# A minibinder against a Frankiales SH3 domain-containing protein

The surface covered by the binder combined nonpolar side chains on β-strands, several arginines and a proline-rich loop. It belonged to a histone acetyltransferase Rv0428c-like SH3 domain-containing protein from Frankiales. All structures and outcomes here were computed, so they are plausible predictions that no experiment has checked.

Target sequence, possibly one domain of the protein: MGAADQPGVTYSLSLGPSDVGARVVVRRRLPAGGLGDLLGELRRWDAEAVVVRDRHGTDHDVRPADVVAGKRVPPPPARRGQPL

Starting binder, 78 residues: SAEDKIYEALKLVGFTASMASLAYAAVNGEDEGAEKFKKMFLDKYEANGGDREVAKKIYQELVWMILTDPDALEKLLQ

Backbone model:
Amino acid sequence: MGAADQPGVTYSLSLGPSDVGARVVVRRRLPAGGLGDLLGELRRWDAEAVVVRDRHGTDHDVRPADVVAGKRVPPPPARRGQPL
Amino acid sequence: SAEDKIYEALKLVGFTASMASLAYAAVNGEDEGAEKFKKMFLDKYEANGGDREVAKKIYQELVWMILTDPDALEKLLQ
């Protein structure tokens, strides 16, 4: 496990309960090893669970101990072309 | 640093406007565009002599950077 195992070497401040409802990315440890990123709406953030709902409406339950980093992300840009 | 590795990889693969369009799909969570971006990045990195497993790690950091820094794509196109 690389730099992501050390909290001080990851990105900005972690998310918290006040971020429920926001669009977020959560990086967490995977059972097979390595790190995975979940993008979606934060549904729950407490001592028992972190839950991210993806664009398909599927909830992904993450153990808080497996969370490595998290951050709010900007709303997606307009679809159907690049801004000029 | 992670940023240095990202910039070196983008030089190796030749980061273009076409890749930037697919990168926008990735940050929007669009499955098809995100998969195309990932495939293009990994394939080009490997085709230019890079190790594919290294490319996967760099790709993860690249996507994290574009998701979390609103100016990232503009900076990458410099």

Initially, the binder's fourth helix laid Trp64 and Leu67 across the target's strands, while its second helix met target Pro76 and Pro77. The loop after that helix approached target Arg55 and His56. In each round, a script made substitutions in the template, the best design so far, and the result was compared with that template.

## Round 1: p.Gly29Asp

Binder Gly29, in the loop after the second helix, made a backbone hydrogen bond with target Arg55. Its substitution by aspartate was predicted to be advantageous, and the variant became the template.

Asp29 formed a salt bridge with that arginine, and binder Tyr24 gained a hydrogen bond to the backbone of target Pro75. Pairing a carboxylate with the positive guanidinium group probably explained the gain.

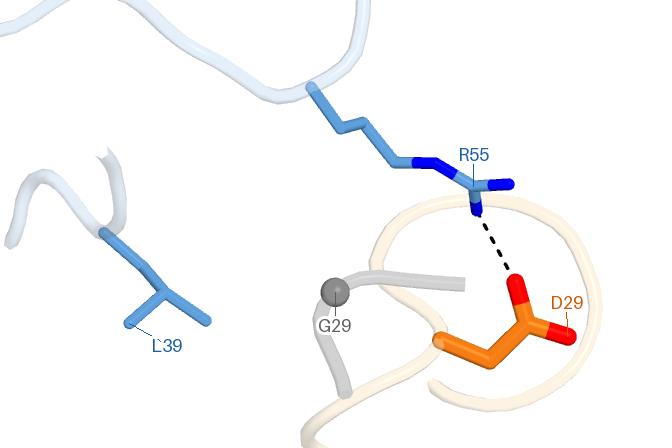
The p.Gly29Asp site, with the old residue in gray, the new in orange, and target Leu39 and Arg55 in blue. Each close-up shows one of several predicted models, with close polar atoms joined by dashes; the description keeps to bonds found in a majority of the models.

## Round 2: p.Phe15Leu and p.Gln60Arg

Binder loop residue Phe15 had no lasting target contact, whereas Gln60, in the fourth helix, hydrogen-bonded with target Arg27 and the backbone of Leu35. Together the substitutions were expected to enhance affinity, and both were carried forward.

Leu15 remained outside the interface. Arg60 lay against target Arg27, Leu35 and Asp37, while hydrogen bonds to target His56 and Lys71 disappeared elsewhere. Acidic Asp37 may have offset repulsion between the arginines, but neither substitution could be credited alone.

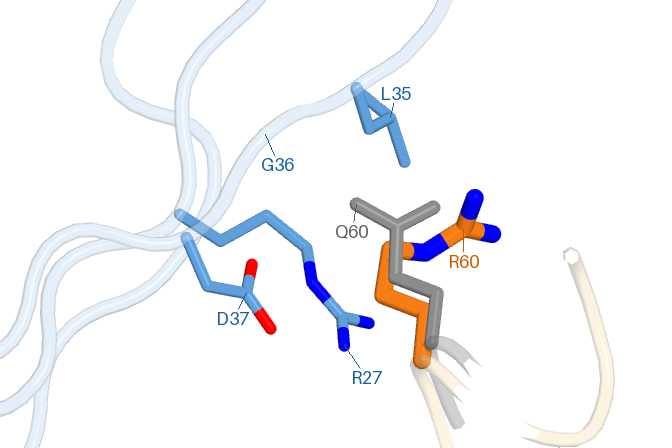
The p.Gln60Arg site beside target Arg27, Leu35, Gly36 and Asp37.

## Round 3: p.Glu30Asp and p.Leu67Phe

Glu30, in the binder's loop, rested against target Arg55, and Leu67, in its fourth helix, against target Leu39. The pair was computed to be strongly unfavorable and was discarded.

The shorter Asp30 lost regular contact, while Phe67 touched target Val25 and Leu39. Contacts with target Pro77 and Asp37 also lapsed. The larger ring may have disturbed the fit, although the loop substitution could also have been responsible.

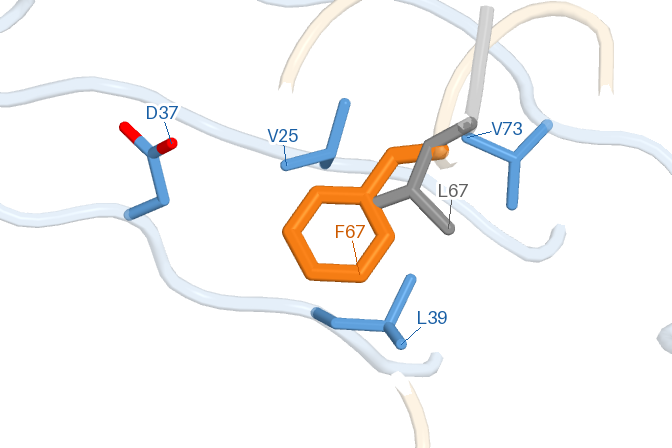
The p.Leu67Phe site with target Val25, Asp37, Leu39 and Val73.

## Round 4: p.Asp31Lys

Binder loop residue Asp31 only grazed target Arg55. Reversing its charge was predicted to be highly damaging, so the template stood.

Lys31 lay against target Arg55 and His56, and the binder shifted, gaining contacts on the strands but losing others along the proline-rich loop. A positive charge beside the arginine probably encouraged this move.

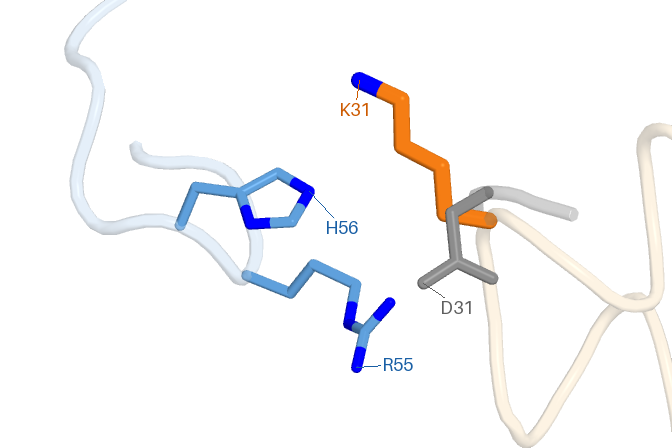
The p.Asp31Lys site near target Arg55 and His56.

## Round 5: p.Glu30Leu and p.Leu67Lys

Leucine replaced binder Glu30, next to target Arg55, and lysine replaced binder Leu67, on target Leu39. This combination was expected to reduce affinity sharply and was dropped.

The binder could not be placed reliably, leaving its contacts unknown. Burying a charged amine on a nonpolar patch is costly, which made Lys67 a plausible cause.

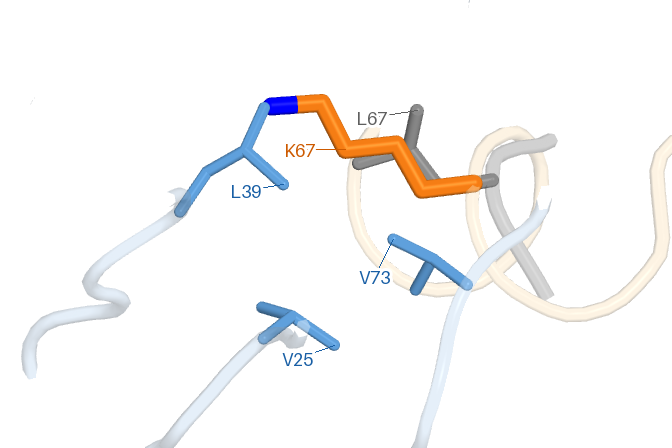
The p.Leu67Lys site with target Val25, Leu39 and Val73.

## Round 6: p.Asn28Glu and p.Trp64Leu

Asn28, in the binder's second helix, hydrogen-bonded to target Arg23 and touched Pro76 and Pro77. Binder Trp64 covered target Val25, Arg27, Asp37, Ala69 and Gly70. Replacing both was computed to be very unfavorable, and neither substitution was kept.

No dependable binding arrangement emerged. Leucine probably could not fill the space left by the broad indole ring, though the effect of Glu28 was not separable.

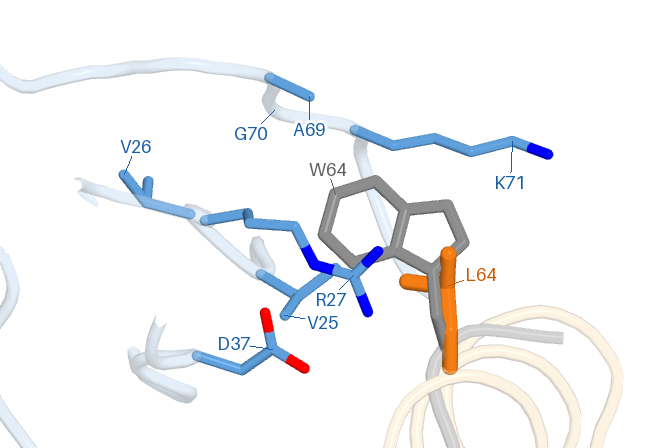
The p.Trp64Leu site among target Val25, Arg27, Asp37, Ala69 and Gly70.

## Round 7: p.Leu22Ala and p.Ala25Met

In the binder's second helix, Leu22 made no persistent target contact and Ala25 brushed target Pro77. The substitutions were predicted to be tolerated, with no clear gain, and the template was retained.

Ala22 stayed off the target, while Met25 reached target Pro77 and Arg79. Either this extra contact was worth little, or trimming Leu22 canceled its benefit.

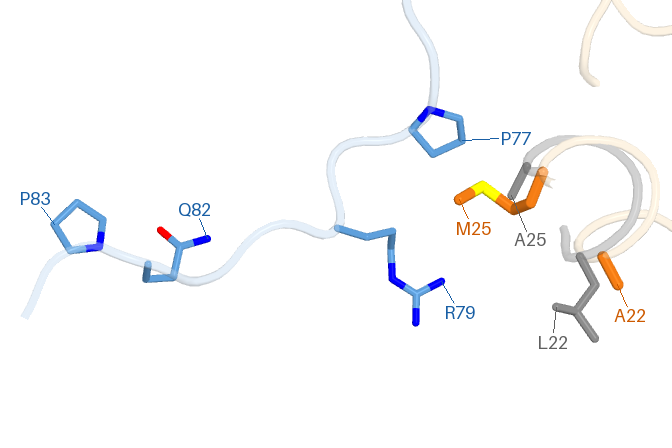
The p.Ala25Met and p.Leu22Ala sites with target Pro77, Arg79, Gln82 and Pro83.

## Round 8: p.Ala25Ile and p.Asn28Asp

Binder Ala25 sat at the edge of target Pro77, while binder Asn28 engaged target Arg23, Pro76 and Pro77. Reduced affinity was expected for this variant, which was set aside.

Ile25 still made only glancing contact. Asp28 formed a salt bridge with Arg23 but lost Pro77, and the binder moved. The new charge pair apparently did not compensate for the altered fit, which either substitution could have caused.

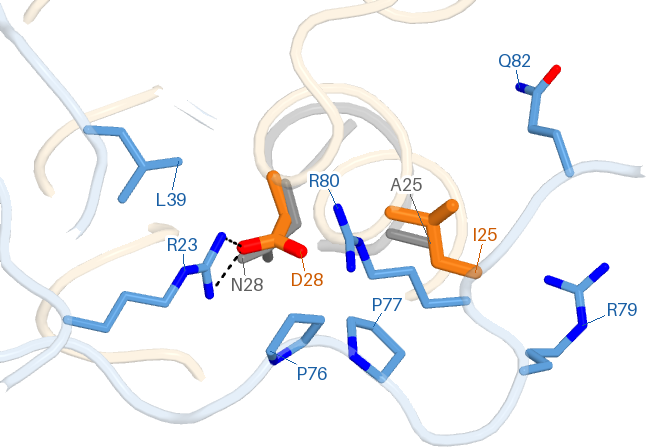
The p.Asn28Asp and p.Ala25Ile sites near target Arg23, Pro76 and Pro77.

## Round 9: p.Glu30Asp and p.Asp31Ser

Both binder loop residues bordered target Arg55, Glu30 closely and Asp31 loosely. The double substitution was computed to be unfavorable and was not adopted.

Ser31 hydrogen-bonded to Arg55, but Asp30 scarcely reached it, and the binder changed position. The shorter side chain or the loss of a negative charge may have outweighed the new bond.

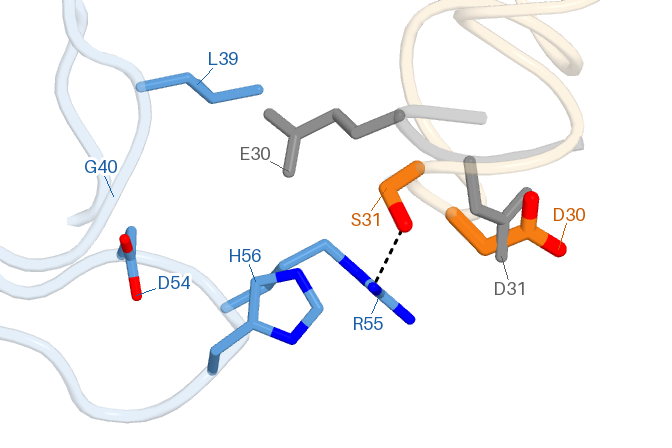
The p.Glu30Asp and p.Asp31Ser sites beside target Asp54, Arg55 and His56.

## Round 10: p.Glu61Gln

Glu61, in the binder's fourth helix, formed a salt bridge with target Arg27. Exchanging the acid for its amide was predicted to be severely damaging, so glutamate stayed.

Gln61 hardly met the arginine, and a regained hydrogen bond between binder Asp31 and target His56 did not make up the loss. Because glutamine is nearly the size of glutamate, this single substitution pointed to charge as the important property.

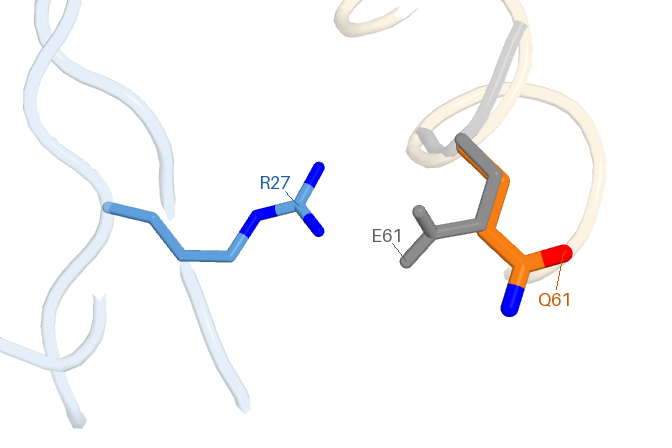
The p.Glu61Gln site facing target Arg27.

## Round 11: p.Asp31Glu

Binder Asp31, on the fringe of target Arg55, was lengthened by a methylene group. The computed effect was essentially neutral, leaving the template unchanged.

Glu31 skimmed target Arg55 and His56. Taken with the lysine variant, this suggested that charge mattered more here than length.

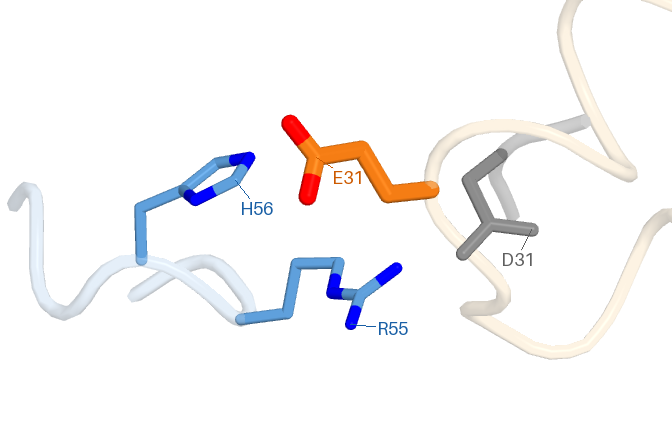
The p.Asp31Glu site with target Arg55 and His56.

## Round 12: p.Asn28Val and p.Glu30Met

Nonpolar residues replaced binder Asn28, which met target Arg23, Pro76 and Pro77, and binder Glu30, which met target Arg55. Affinity was expected to fall steeply, and both substitutions were discarded.

In the repositioned binder, Val28 made a backbone hydrogen bond with Arg23 but left the prolines, and Met30 settled on target Leu39. Losing asparagine's combination of polar bonding and close packing may have contributed.

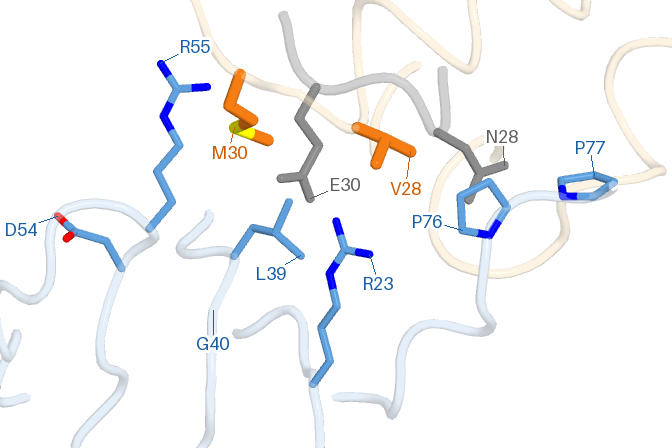
The p.Asn28Val and p.Glu30Met sites with target Arg23, Leu39, Arg55, Pro76 and Pro77.

## Round 13: p.Glu30His

Binder Glu30, lying against target Arg55, was replaced on its own. Histidine was predicted to be damaging and was not retained.

His30 made only faint contact with target Leu39, Arg55 and His56. It seemed to give up glutamate's interaction without finding a firm alternative.

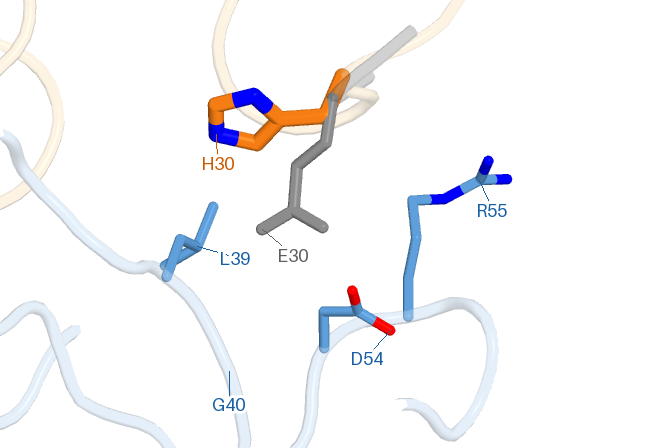
The p.Glu30His site near target Leu39, Gly40, Asp54 and Arg55.

## Round 14: p.Asp29Glu and p.Trp64Asp

Binder Asp29 paired with target Arg55, and binder Trp64 spanned the strands around target Val25 and Ala69. Their joint replacement was computed to be highly unfavorable, and the template held.

The binder's placement became uncertain. Asp64 was the likelier cause, since it put a small charged group where a large aromatic ring had been, whereas Glu29 preserved the existing charge.

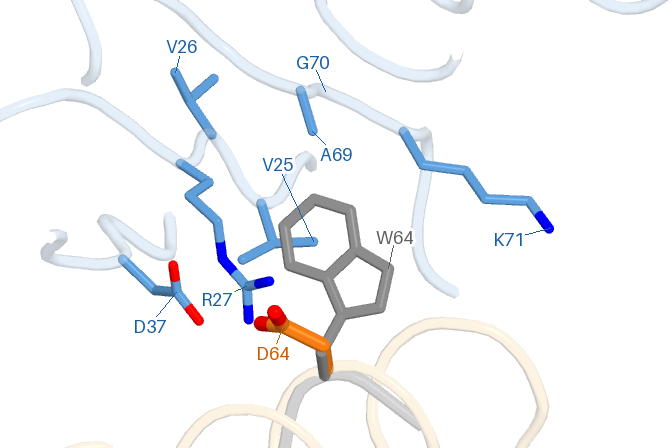
The p.Trp64Asp site with target Val25, Arg27, Asp37, Ala69 and Gly70.

## Round 15: p.Glu30Lys and p.Arg60Lys

Lysines replaced binder Glu30, beside target Arg55, and binder Arg60, against target Arg27, Leu35 and Asp37. The pair was expected to reduce affinity greatly and was rejected.

Lys30 remained against Arg55, where it was probably repelled. Lys60 touched Arg27 and hydrogen-bonded to the Leu35 backbone but lost Asp37, another possible cost.

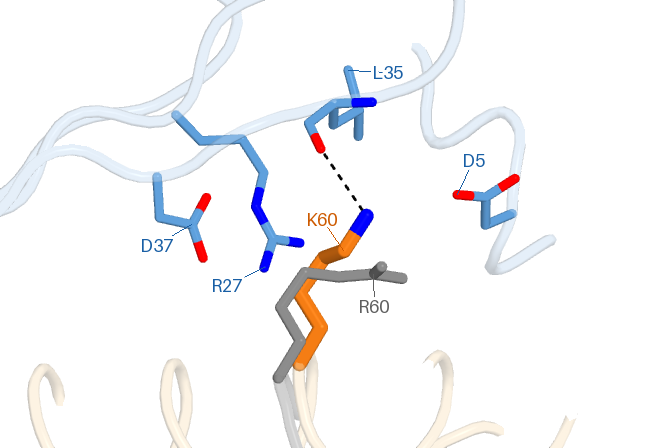
The p.Arg60Lys site with target Asp5, Arg27, Leu35 and Asp37.

## Round 16: p.Glu30Leu and p.Gly33Ser

Binder Glu30 leaned on target Arg55, while Gly33, in the binder's third helix, had no regular target contact. These substitutions were predicted to be advantageous, and both entered the template.

Leu30 lay against target Pro77 and Arg79, Ser33 stayed outside the interface, and binder Leu67 regained target Val25. Leucine may have found a better partner in the nonpolar proline ring, although an indirect effect of serine remained possible. The result also strengthened the case against Lys67 in round 5.

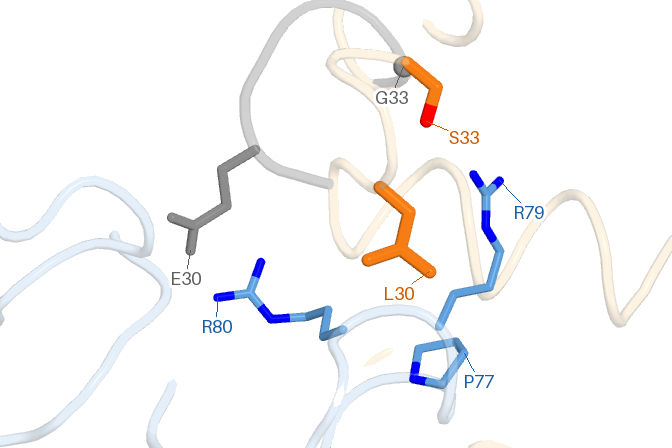
The p.Glu30Leu and p.Gly33Ser sites with target Pro77, Arg79 and Arg80.

## The resulting design and the target's preferences

Round 16 gave the best design, computed to be far more favorable than the start, with a confidently modelled interface. It carried p.Phe15Leu, p.Gly29Asp, p.Glu30Leu, p.Gly33Ser and p.Gln60Arg.

Final sequence: SAEDKIYEALKLVGLTASMASLAYAAVNDLDESAEKFKKMFLDKYEANGGDREVAKKIYRELVWMILTDPDALEKLLQ

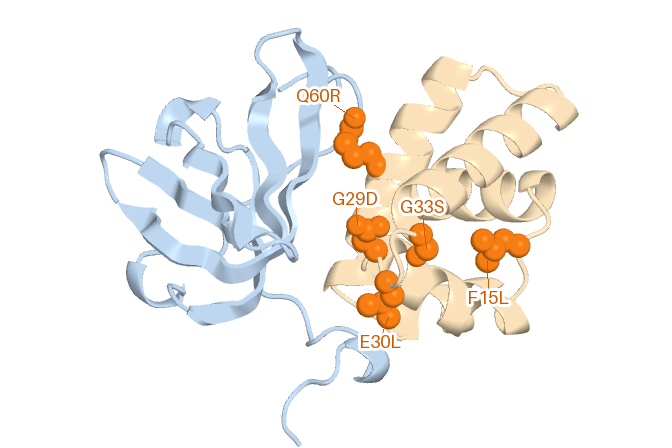
The whole final complex, with the target in pale blue, the binder in pale orange, and side chains that differ from the start as orange spheres.

On the binder's fourth helix, the predictions favored a broad aromatic residue at 64 over target Val25 and Ala69, an aliphatic leucine at 67 against target Val25 and Leu39, and an acid at 61 paired with target Arg27. The evidence for Glu61 was the most direct, because it was changed alone. Arginine at 60, reaching target Asp37, was supported only by paired substitutions.

On the second helix and following loop, the predictions favored asparagine at 28, linking target Arg23 to the prolines, and aspartate at 29 for target Arg55. Leucine at 30, accompanied by Ser33, suited target Pro77 and Arg79. An acid was preferred at 31, where aspartate finally formed a salt bridge with target Arg79. Binder Tyr24 also held the proline-rich loop but was never varied.

The predictions argued against neutralizing Glu61, shrinking Trp64, putting charge on the nonpolar strand patch, or placing lysine beside target Arg55. Every variant that shifted the binder was computed to be unfavorable, even when it gained a hydrogen bond or salt bridge.